Substitutions in a minibinder against bacterial F0F1 ATP synthase subunit epsilon

The target is bacterial F0F1 ATP synthase subunit epsilon: MQLAIWLPHRLLVKAPCQKVMADSTEGAFTLLPRHIDCVARLVPGILLYLQDGQEHLVAVDEGVLVKCGDEVRVATRQAVLGGDLGELRDRIDREFLARDEWERKVRSAAARLESSLVRRFLEFSKTA

The starting minibinder is: NNNEAAEKLYDILMKFLIALQKKAKEEAKKRKENGEDIKELMKKYRKAAAEMFKDFIEVVEELQ

Here is the predicted structure of the unmutated complex.
């Protein structure tokens, strides 16, 4: 099972895992590799994932978790890896240096994303 | 602030995932009231959500 945790501007975590535990609006839940596909709305809390027999903790904000086959993808506004808060500050400083070009790229990307998502929503609405 | 532009991609994704979920819940309610099975509807919903997330990831990867 593959976990990916996405922040609005970057991938925070990409790891093979045997288990994911998180808090949803419907309560705490556990995903194992054979768990059925699901979509869950996350509440602020701790996400735990098991990799190579070790538990890893991530503080996550509100977000969405999507499991599709062997892929688990999380989108959240903010997240902090346990025990590595100082590195988060250094990453933020580096991102400031490319801000103007980055913002232009993001605006172009946002337009493409919105067009794609509108199409997918309309396709679902037609067949629902 | 320094992440405002990047938050736009996240807000767009969340807007559509929430709208998709709301639409799916509305359709599921109608089918349950008619005594209909919702298994295929929920399968299509999960697939559409995964595809929306995939589109978001592709856009973010292009920026990296």
């Amino acid at each position: 099972m593959q976990l990916a945790i996405w922040l609005p501007h970057r991938l925070l975590v990409k790891a093979p895992c045997q288990k994911v535990m998180a808090d949803s609006t419907e309560g705490a839940f556990t995903l194992l590799p054979r768990h059925i596909d699901c979509v869950a709305r996350l509440v602020p809390g701790i996400l735990l994932y098991l990799q190579d027999g070790q538990e890893h903790l991530v503080a996550v904000d509100e977000g969405v978790l999507v499991k599709c086959g062997d892929e688990v993808r999380v989108a959240t506004r903010q997240a902090v890896l346990g025990g590595d808060l100082g590195e988060l500050r250094d990453r933020i400083d580096r991102e400031f240096l490319a801000r103007d070009e980055w913002e232009r790229k993001v605006r172009s990307a946002a337009a493409r994303l919105e067009s794609s998502l509108v199409r997918r929503f309309l396709e679902f609405s037609k067949t629902a | 602030n320094n992440n405002e532009a990047a938050e736009k991609l996240y807000d767009i994704l969340m807007k559509f995932l929430i709208a998709l979920q709301k639409k799916a819940k509305e359709e599921a309610k109608k089918r349950k009231e008619n005594g209909e099975d919702i298994k295929e509807l929920m399968k299509k919903y999960r697939k559409a959500a995964a595809e929306m997330f995939k589109d978001f990831i592709e856009v973010v990867e292009e920026l990296q």

All structures and binding outcomes described here are computed predictions, and none has been measured.

The first mutant changes the binder from N to H at position 3, L to P at 13, M to F at 52 and L to M at 63. Positions 3 and 13 originally only graze the target, while 52 meets target residues L117, R120 and F121, and 63 meets target W102, K105, V106 and A109. According to the model, the set likely diminishes binding. No reliable complex emerges. Proline may disrupt the first helix, but its effect is not isolated.

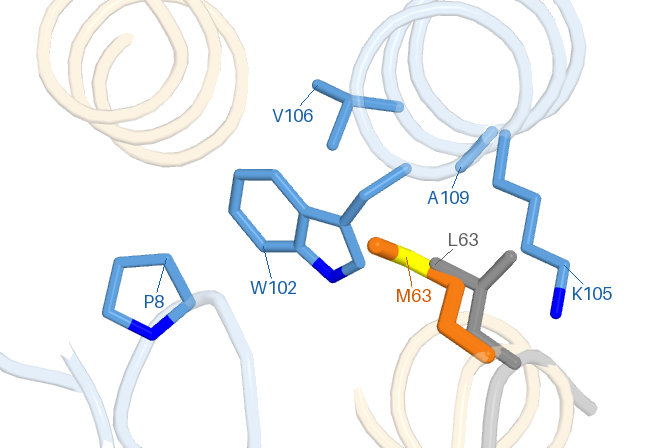
L to M at position 63 is shown with the old side chain gray, the new one orange and target residues, including W102 and V106, blue. The close-ups each come from a single predicted structure, whose polar contacts are dashed; only those that persist from model to model count as bonds in the text.

Consider next Y to F at position 10, A to L at 48, F to L at 53 and F to I at 56. Position 48 touches target F124, and the three aromatics cover a target surface including W6, P8 and A75. The combination is predicted to hurt binding. The binder's placement is uncertain, leaving no contacts to explain why.

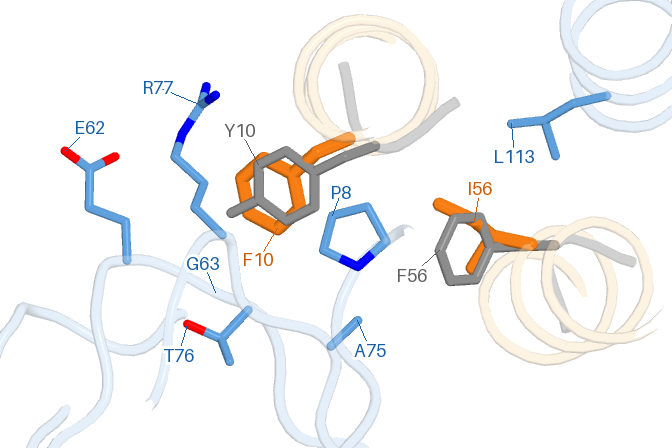
Y to F at 10 and F to I at 56 appear with target P8, A75 and L113.

N to R at position 2 replaces a residue that brushes target F96 and R99. The predicted effect on binding is positive, and this mutant becomes the parent sequence, the best so far and the basis for further substitutions. Arginine lies against target W102. Its long cationic side chain suits an aromatic ring, which may outweigh losses elsewhere, including a salt bridge to target R77.

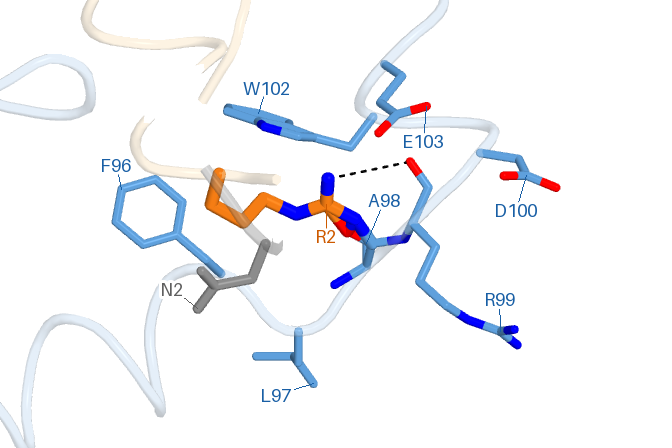
N to R at 2 appears with target F96, R99 and W102.

The next mutant combines F to V at position 16, Q to H at 21, R to T at 31 and I to V at 57. Only the phenylalanine has firm contacts, with target E114, L117 and V118. The model suggests greatly diminished binding and cannot place the binder reliably. Losing the ring is a plausible but unproven cause.

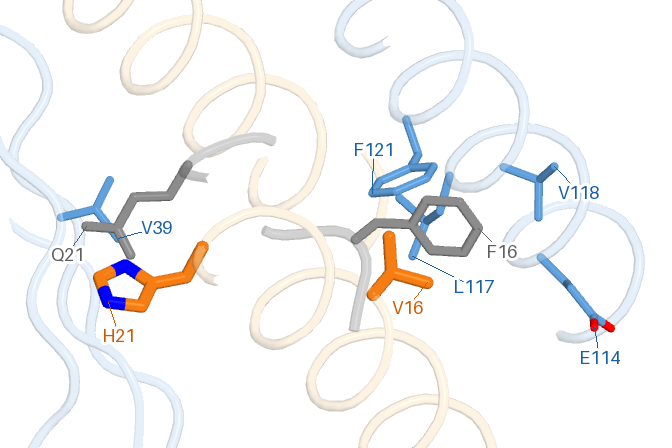
F to V at 16 and Q to H at 21 appear with target V39, L117 and V118.

L to Y at position 9 alters a residue seated against target A109, A110 and L113. It is expected to hurt binding. No dependable arrangement is found, perhaps because this nonpolar stretch of helix cannot accommodate a bulky ring with a hydroxyl.

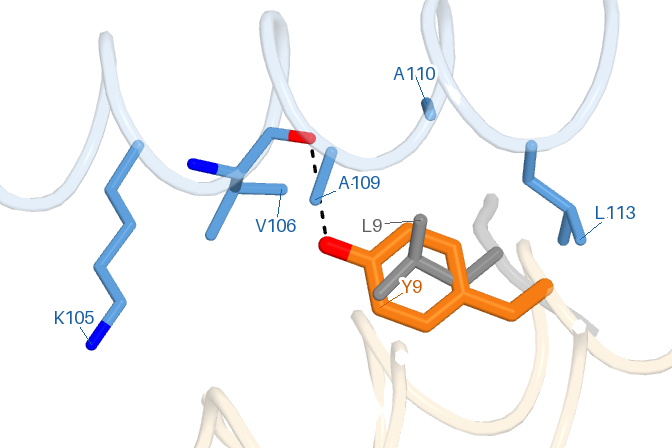
L to Y at 9 appears with target A109, A110 and L113.

A to S at position 5 adds a hydroxyl to a residue touching target V106. The computed effect is neutral, and the parent sequence stays. Serine hydrogen-bonds to target W102, apparently trading one modest contact for another.

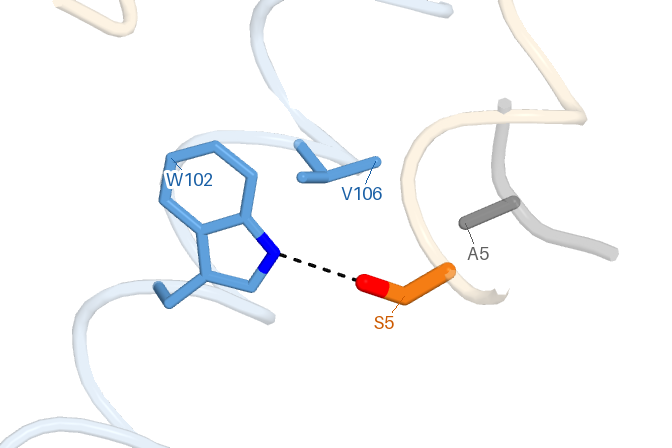
A to S at 5 appears with target W102 and V106.

R to P at position 46 and Q to N at 64 replace residues without persistent target contacts. By the model's account, the pair likely enhances binding greatly, and both are carried forward. Proline rests against target D37 and C38, asparagine hydrogen-bonds to the backbone of target H9, and binder N3 and A6 also engage that histidine. Anchoring both ends of the second helix may explain the gain.

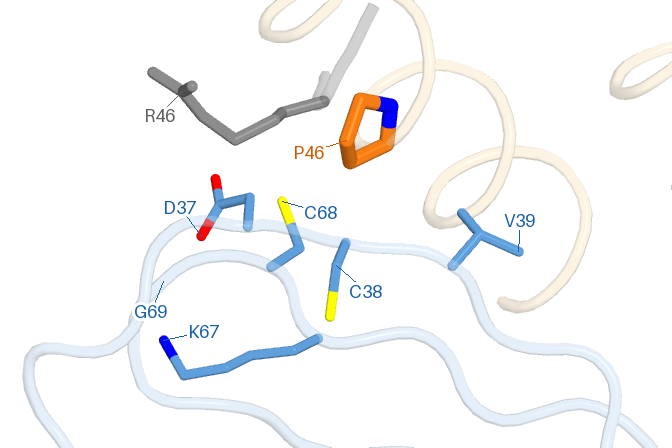
R to P at 46 appears with target D37 and C38.

Now take A to T at position 48, where alanine touches target F124. It is predicted to hurt binding severely. Threonine keeps that contact, but binder A19 loses target F121, and binder E51 loses a backbone hydrogen bond to target R120. The site probably lacks room for a branched, polar side chain.

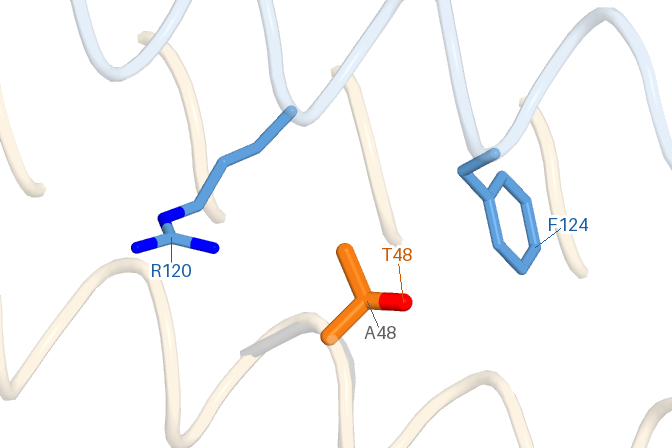
A to T at 48 appears with target R120 and F124.

Another mutant carries E to Q at position 7, Y to F at 10, F to M at 53 and I to E at 57. The first two positions contact target P8 and R77, and the others target W6 and R73. The predicted effect is positive, and all four enter the parent sequence. Glutamine replaces a salt bridge to target R77 with hydrogen bonds, phenylalanine keeps the tyrosine's site, and methionine retains the target strands around V66 and A75. Glutamate hydrogen-bonds to target W6 and pairs with target R73. Better polar matching may contribute, although no substitution can be credited alone.

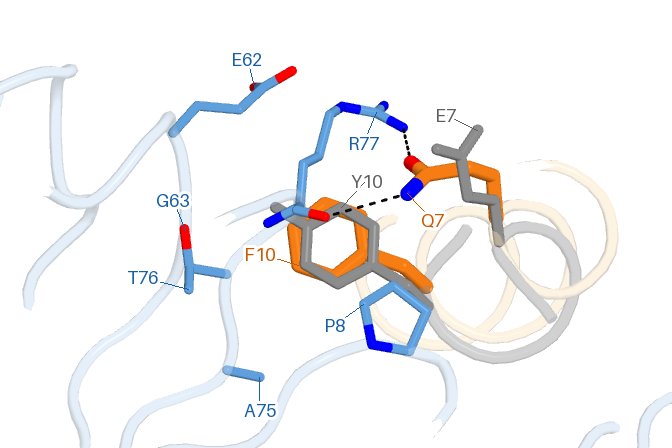
Y to F at 10 and E to Q at 7 appear with target P8 and R77.

N to H at position 1 changes a terminal residue that skims target R91. According to the model, it likely has no effect on binding, and it is not kept. Histidine reaches target E95, but a presumably mobile terminus offers little anchorage.

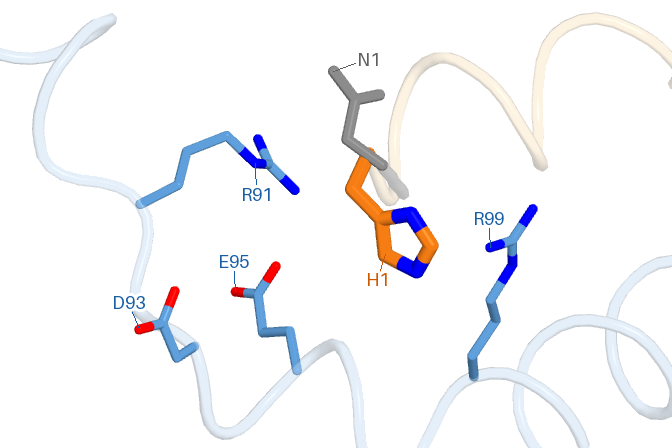
N to H at 1 appears with target R91 and E95.

Consider A to L at position 6, F to S at 10, Y to I at 45 and M to K at 52. On the target, these positions respectively meet P8 and H9, the surface around A75, V39 and F124, and the helix around L117. The set is predicted to hurt binding severely. Serine retains only target P8, isoleucine loses target V39, and lysine finds no lasting partner. The loss of so much nonpolar packing is the likely reason.

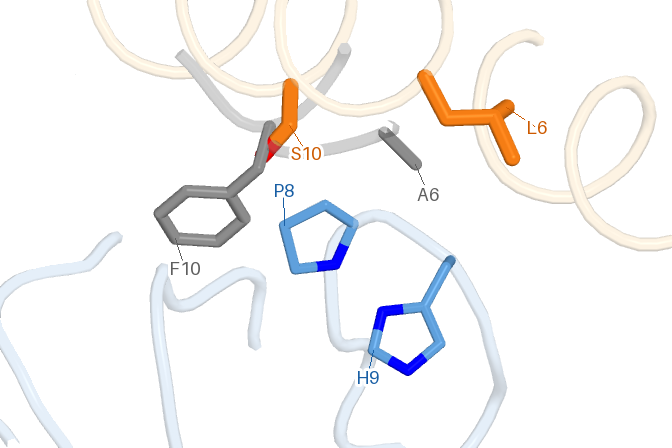
F to S at 10 and A to L at 6 appear with target P8 and H9, the old binder overlaid on the new pose.

A to G at position 6, K to L at 8, I to T at 18 and E to K at 51 alter contacts with target P8 and H9, A110, R41 and R120, respectively. The computed effect is neutral, leaving the parent sequence unchanged. Glycine gives up most of its contact and lysine faces the like charge of target R120, but threonine hydrogen-bonds to target R41, and packing grows at target V106 and A109. These changes may cancel.

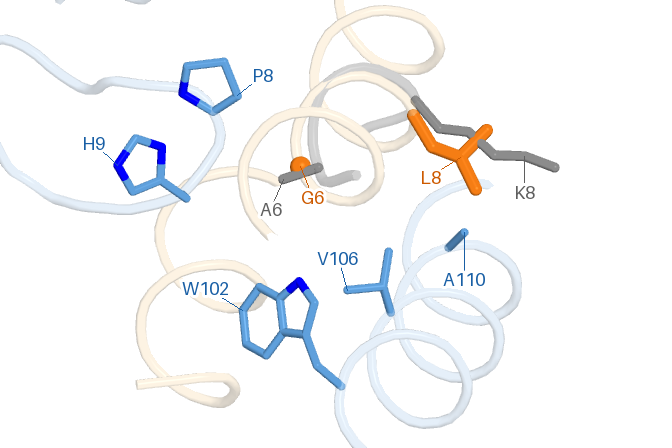
A to G at 6 and K to L at 8 appear with target P8, H9 and A110.

Next come K to R at position 23, A to T at 24, E to L at 51 and V to A at 59. The first two positions touch target F124, the glutamate pairs with target R120, and the valine meets target L113. The model indicates that the set likely enhances binding, and it becomes the parent sequence. Arginine lies along target F121 and F124, threonine scarcely reaches the latter, and leucine and alanine keep their predecessors' partners, without the salt bridge. These contacts do not explain the gain.

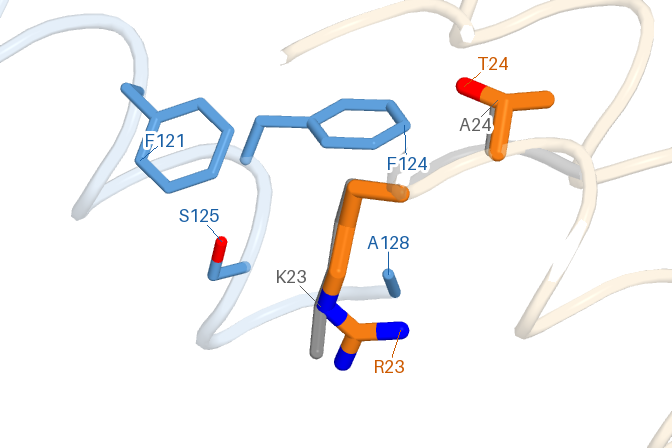
K to R at 23 and A to T at 24 appear with target F121 and F124.

Take next R to E at position 2, L to I at 9, P to R at 46 and M to F at 53, whose target partners include W102, L113, C38 and V66, respectively. The combination is expected to hurt binding severely. The first three of those contacts disappear, and glutamate instead pairs with target R94. Phenylalanine adds target W6, apparently too little to compensate.

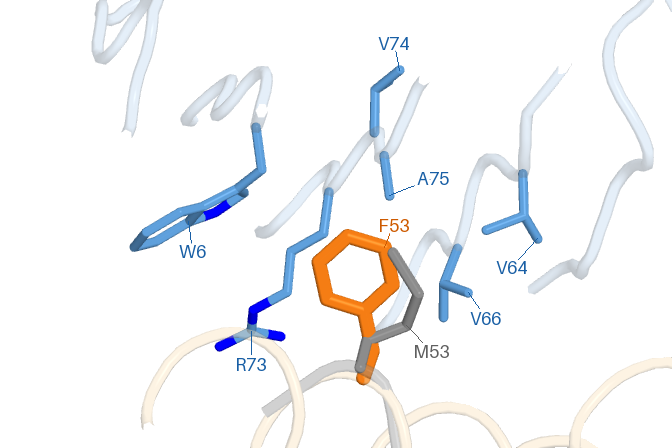
M to F at 53 appears with target W6, V66 and R73.

K to F at position 8, A to L at 19, L to Y at 20 and R to Q at 23 replace one residue facing target A110 and three facing target F121 or F124. The predicted effect is strongly negative. Most contacts persist, and glutamine exchanges target F124 for a hydrogen bond to target S125, so the contacts offer no clear explanation. Crowding around the target's rings is one possibility.

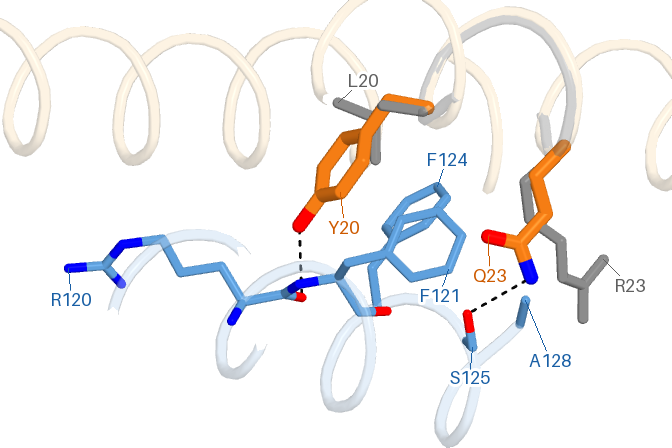
R to Q at 23 and L to Y at 20 appear with target F121, F124 and S125.

K to Q at position 54 removes a positive charge lying against target R73. From what the model says, it likely leaves binding unchanged, and lysine stays. Glutamine keeps the contact, suggesting that any repulsion costs little.

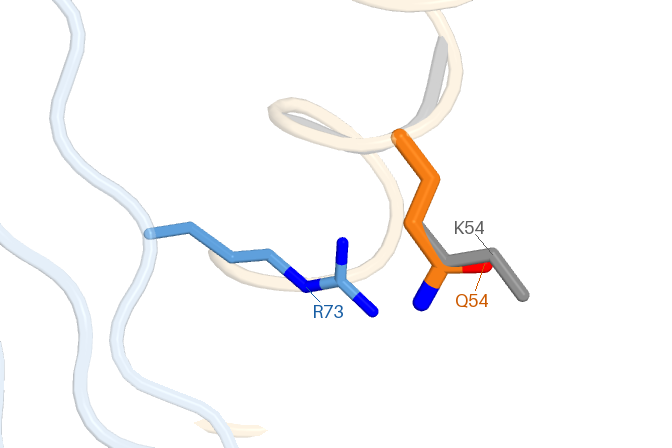
K to Q at 54 appears with target R73.

Consider N to P at position 3, L to Y at 17, R to I at 23 and K to T at 44. On the target, the asparagine hydrogen-bonds to H9 and R77, the leucine touches V64, the arginine meets F121 and F124, and the lysine bonds to the T127 backbone. The set is predicted to hurt binding severely. The binder sits differently, with tyrosine against target A75, T76 and R77, previously the site of binder F10. Lost anchors and a competing ring may both contribute.

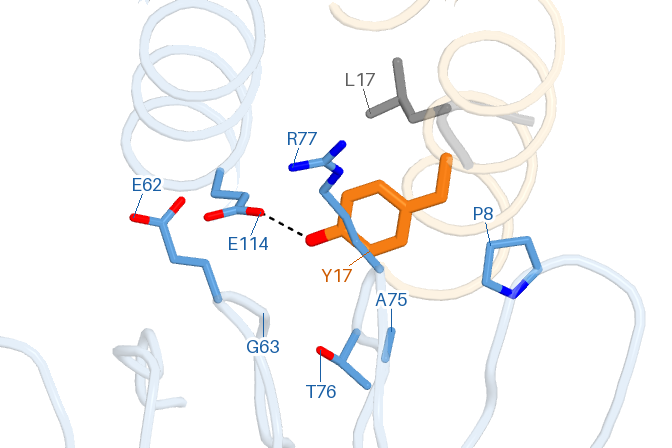
L to Y at 17 appears with target A75, R77 and E114, the old binder overlaid on the new pose.

The best design overall is the parent sequence established by the substitutions at positions 23, 24, 51 and 59, which also carries those kept at 2, 7, 10, 46, 53, 57 and 64. Its interface is modelled with confidence, and its predicted binding is far better than that of the starting design: NRNEAAQKLFDILMKFLIALQKRTKEEAKKRKENGEDIKELMKKYPKAAALMMKDFEEAVEELN

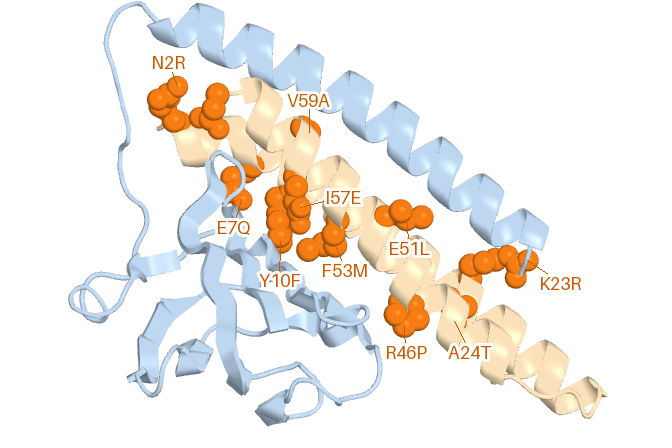
The final complex shows the target in pale blue, the binder in pale orange and the substituted side chains as orange spheres.

The predictions favor a binder that spans the target's strands and helix with closely fitted nonpolar side chains. On the strand side, this means an aromatic ring at position 10 against target P8 and A75, and a hydrophobic residue such as methionine at 53. Along the target helix from A109 to F124, it means leucine at 9, phenylalanine at 16, methionine at 52 and a small alanine at 48. Around this core they favor arginine at 2 against target W102, asparagines at 3 and 64 bonding to target H9, glutamine at 7 and glutamate at 57 facing target R77 and R73, and proline at 46 beside target C38.

Single substitutions support the preferences at 2, 9 and 48, while the rest are inferred from combined changes. The predictions argue against tyrosine at 9 and threonine at 48 and, less certainly, against shrinking the rings at 10 and 16, placing a charge at 52, adding bulk at 19 and 20, or putting proline in the first helix.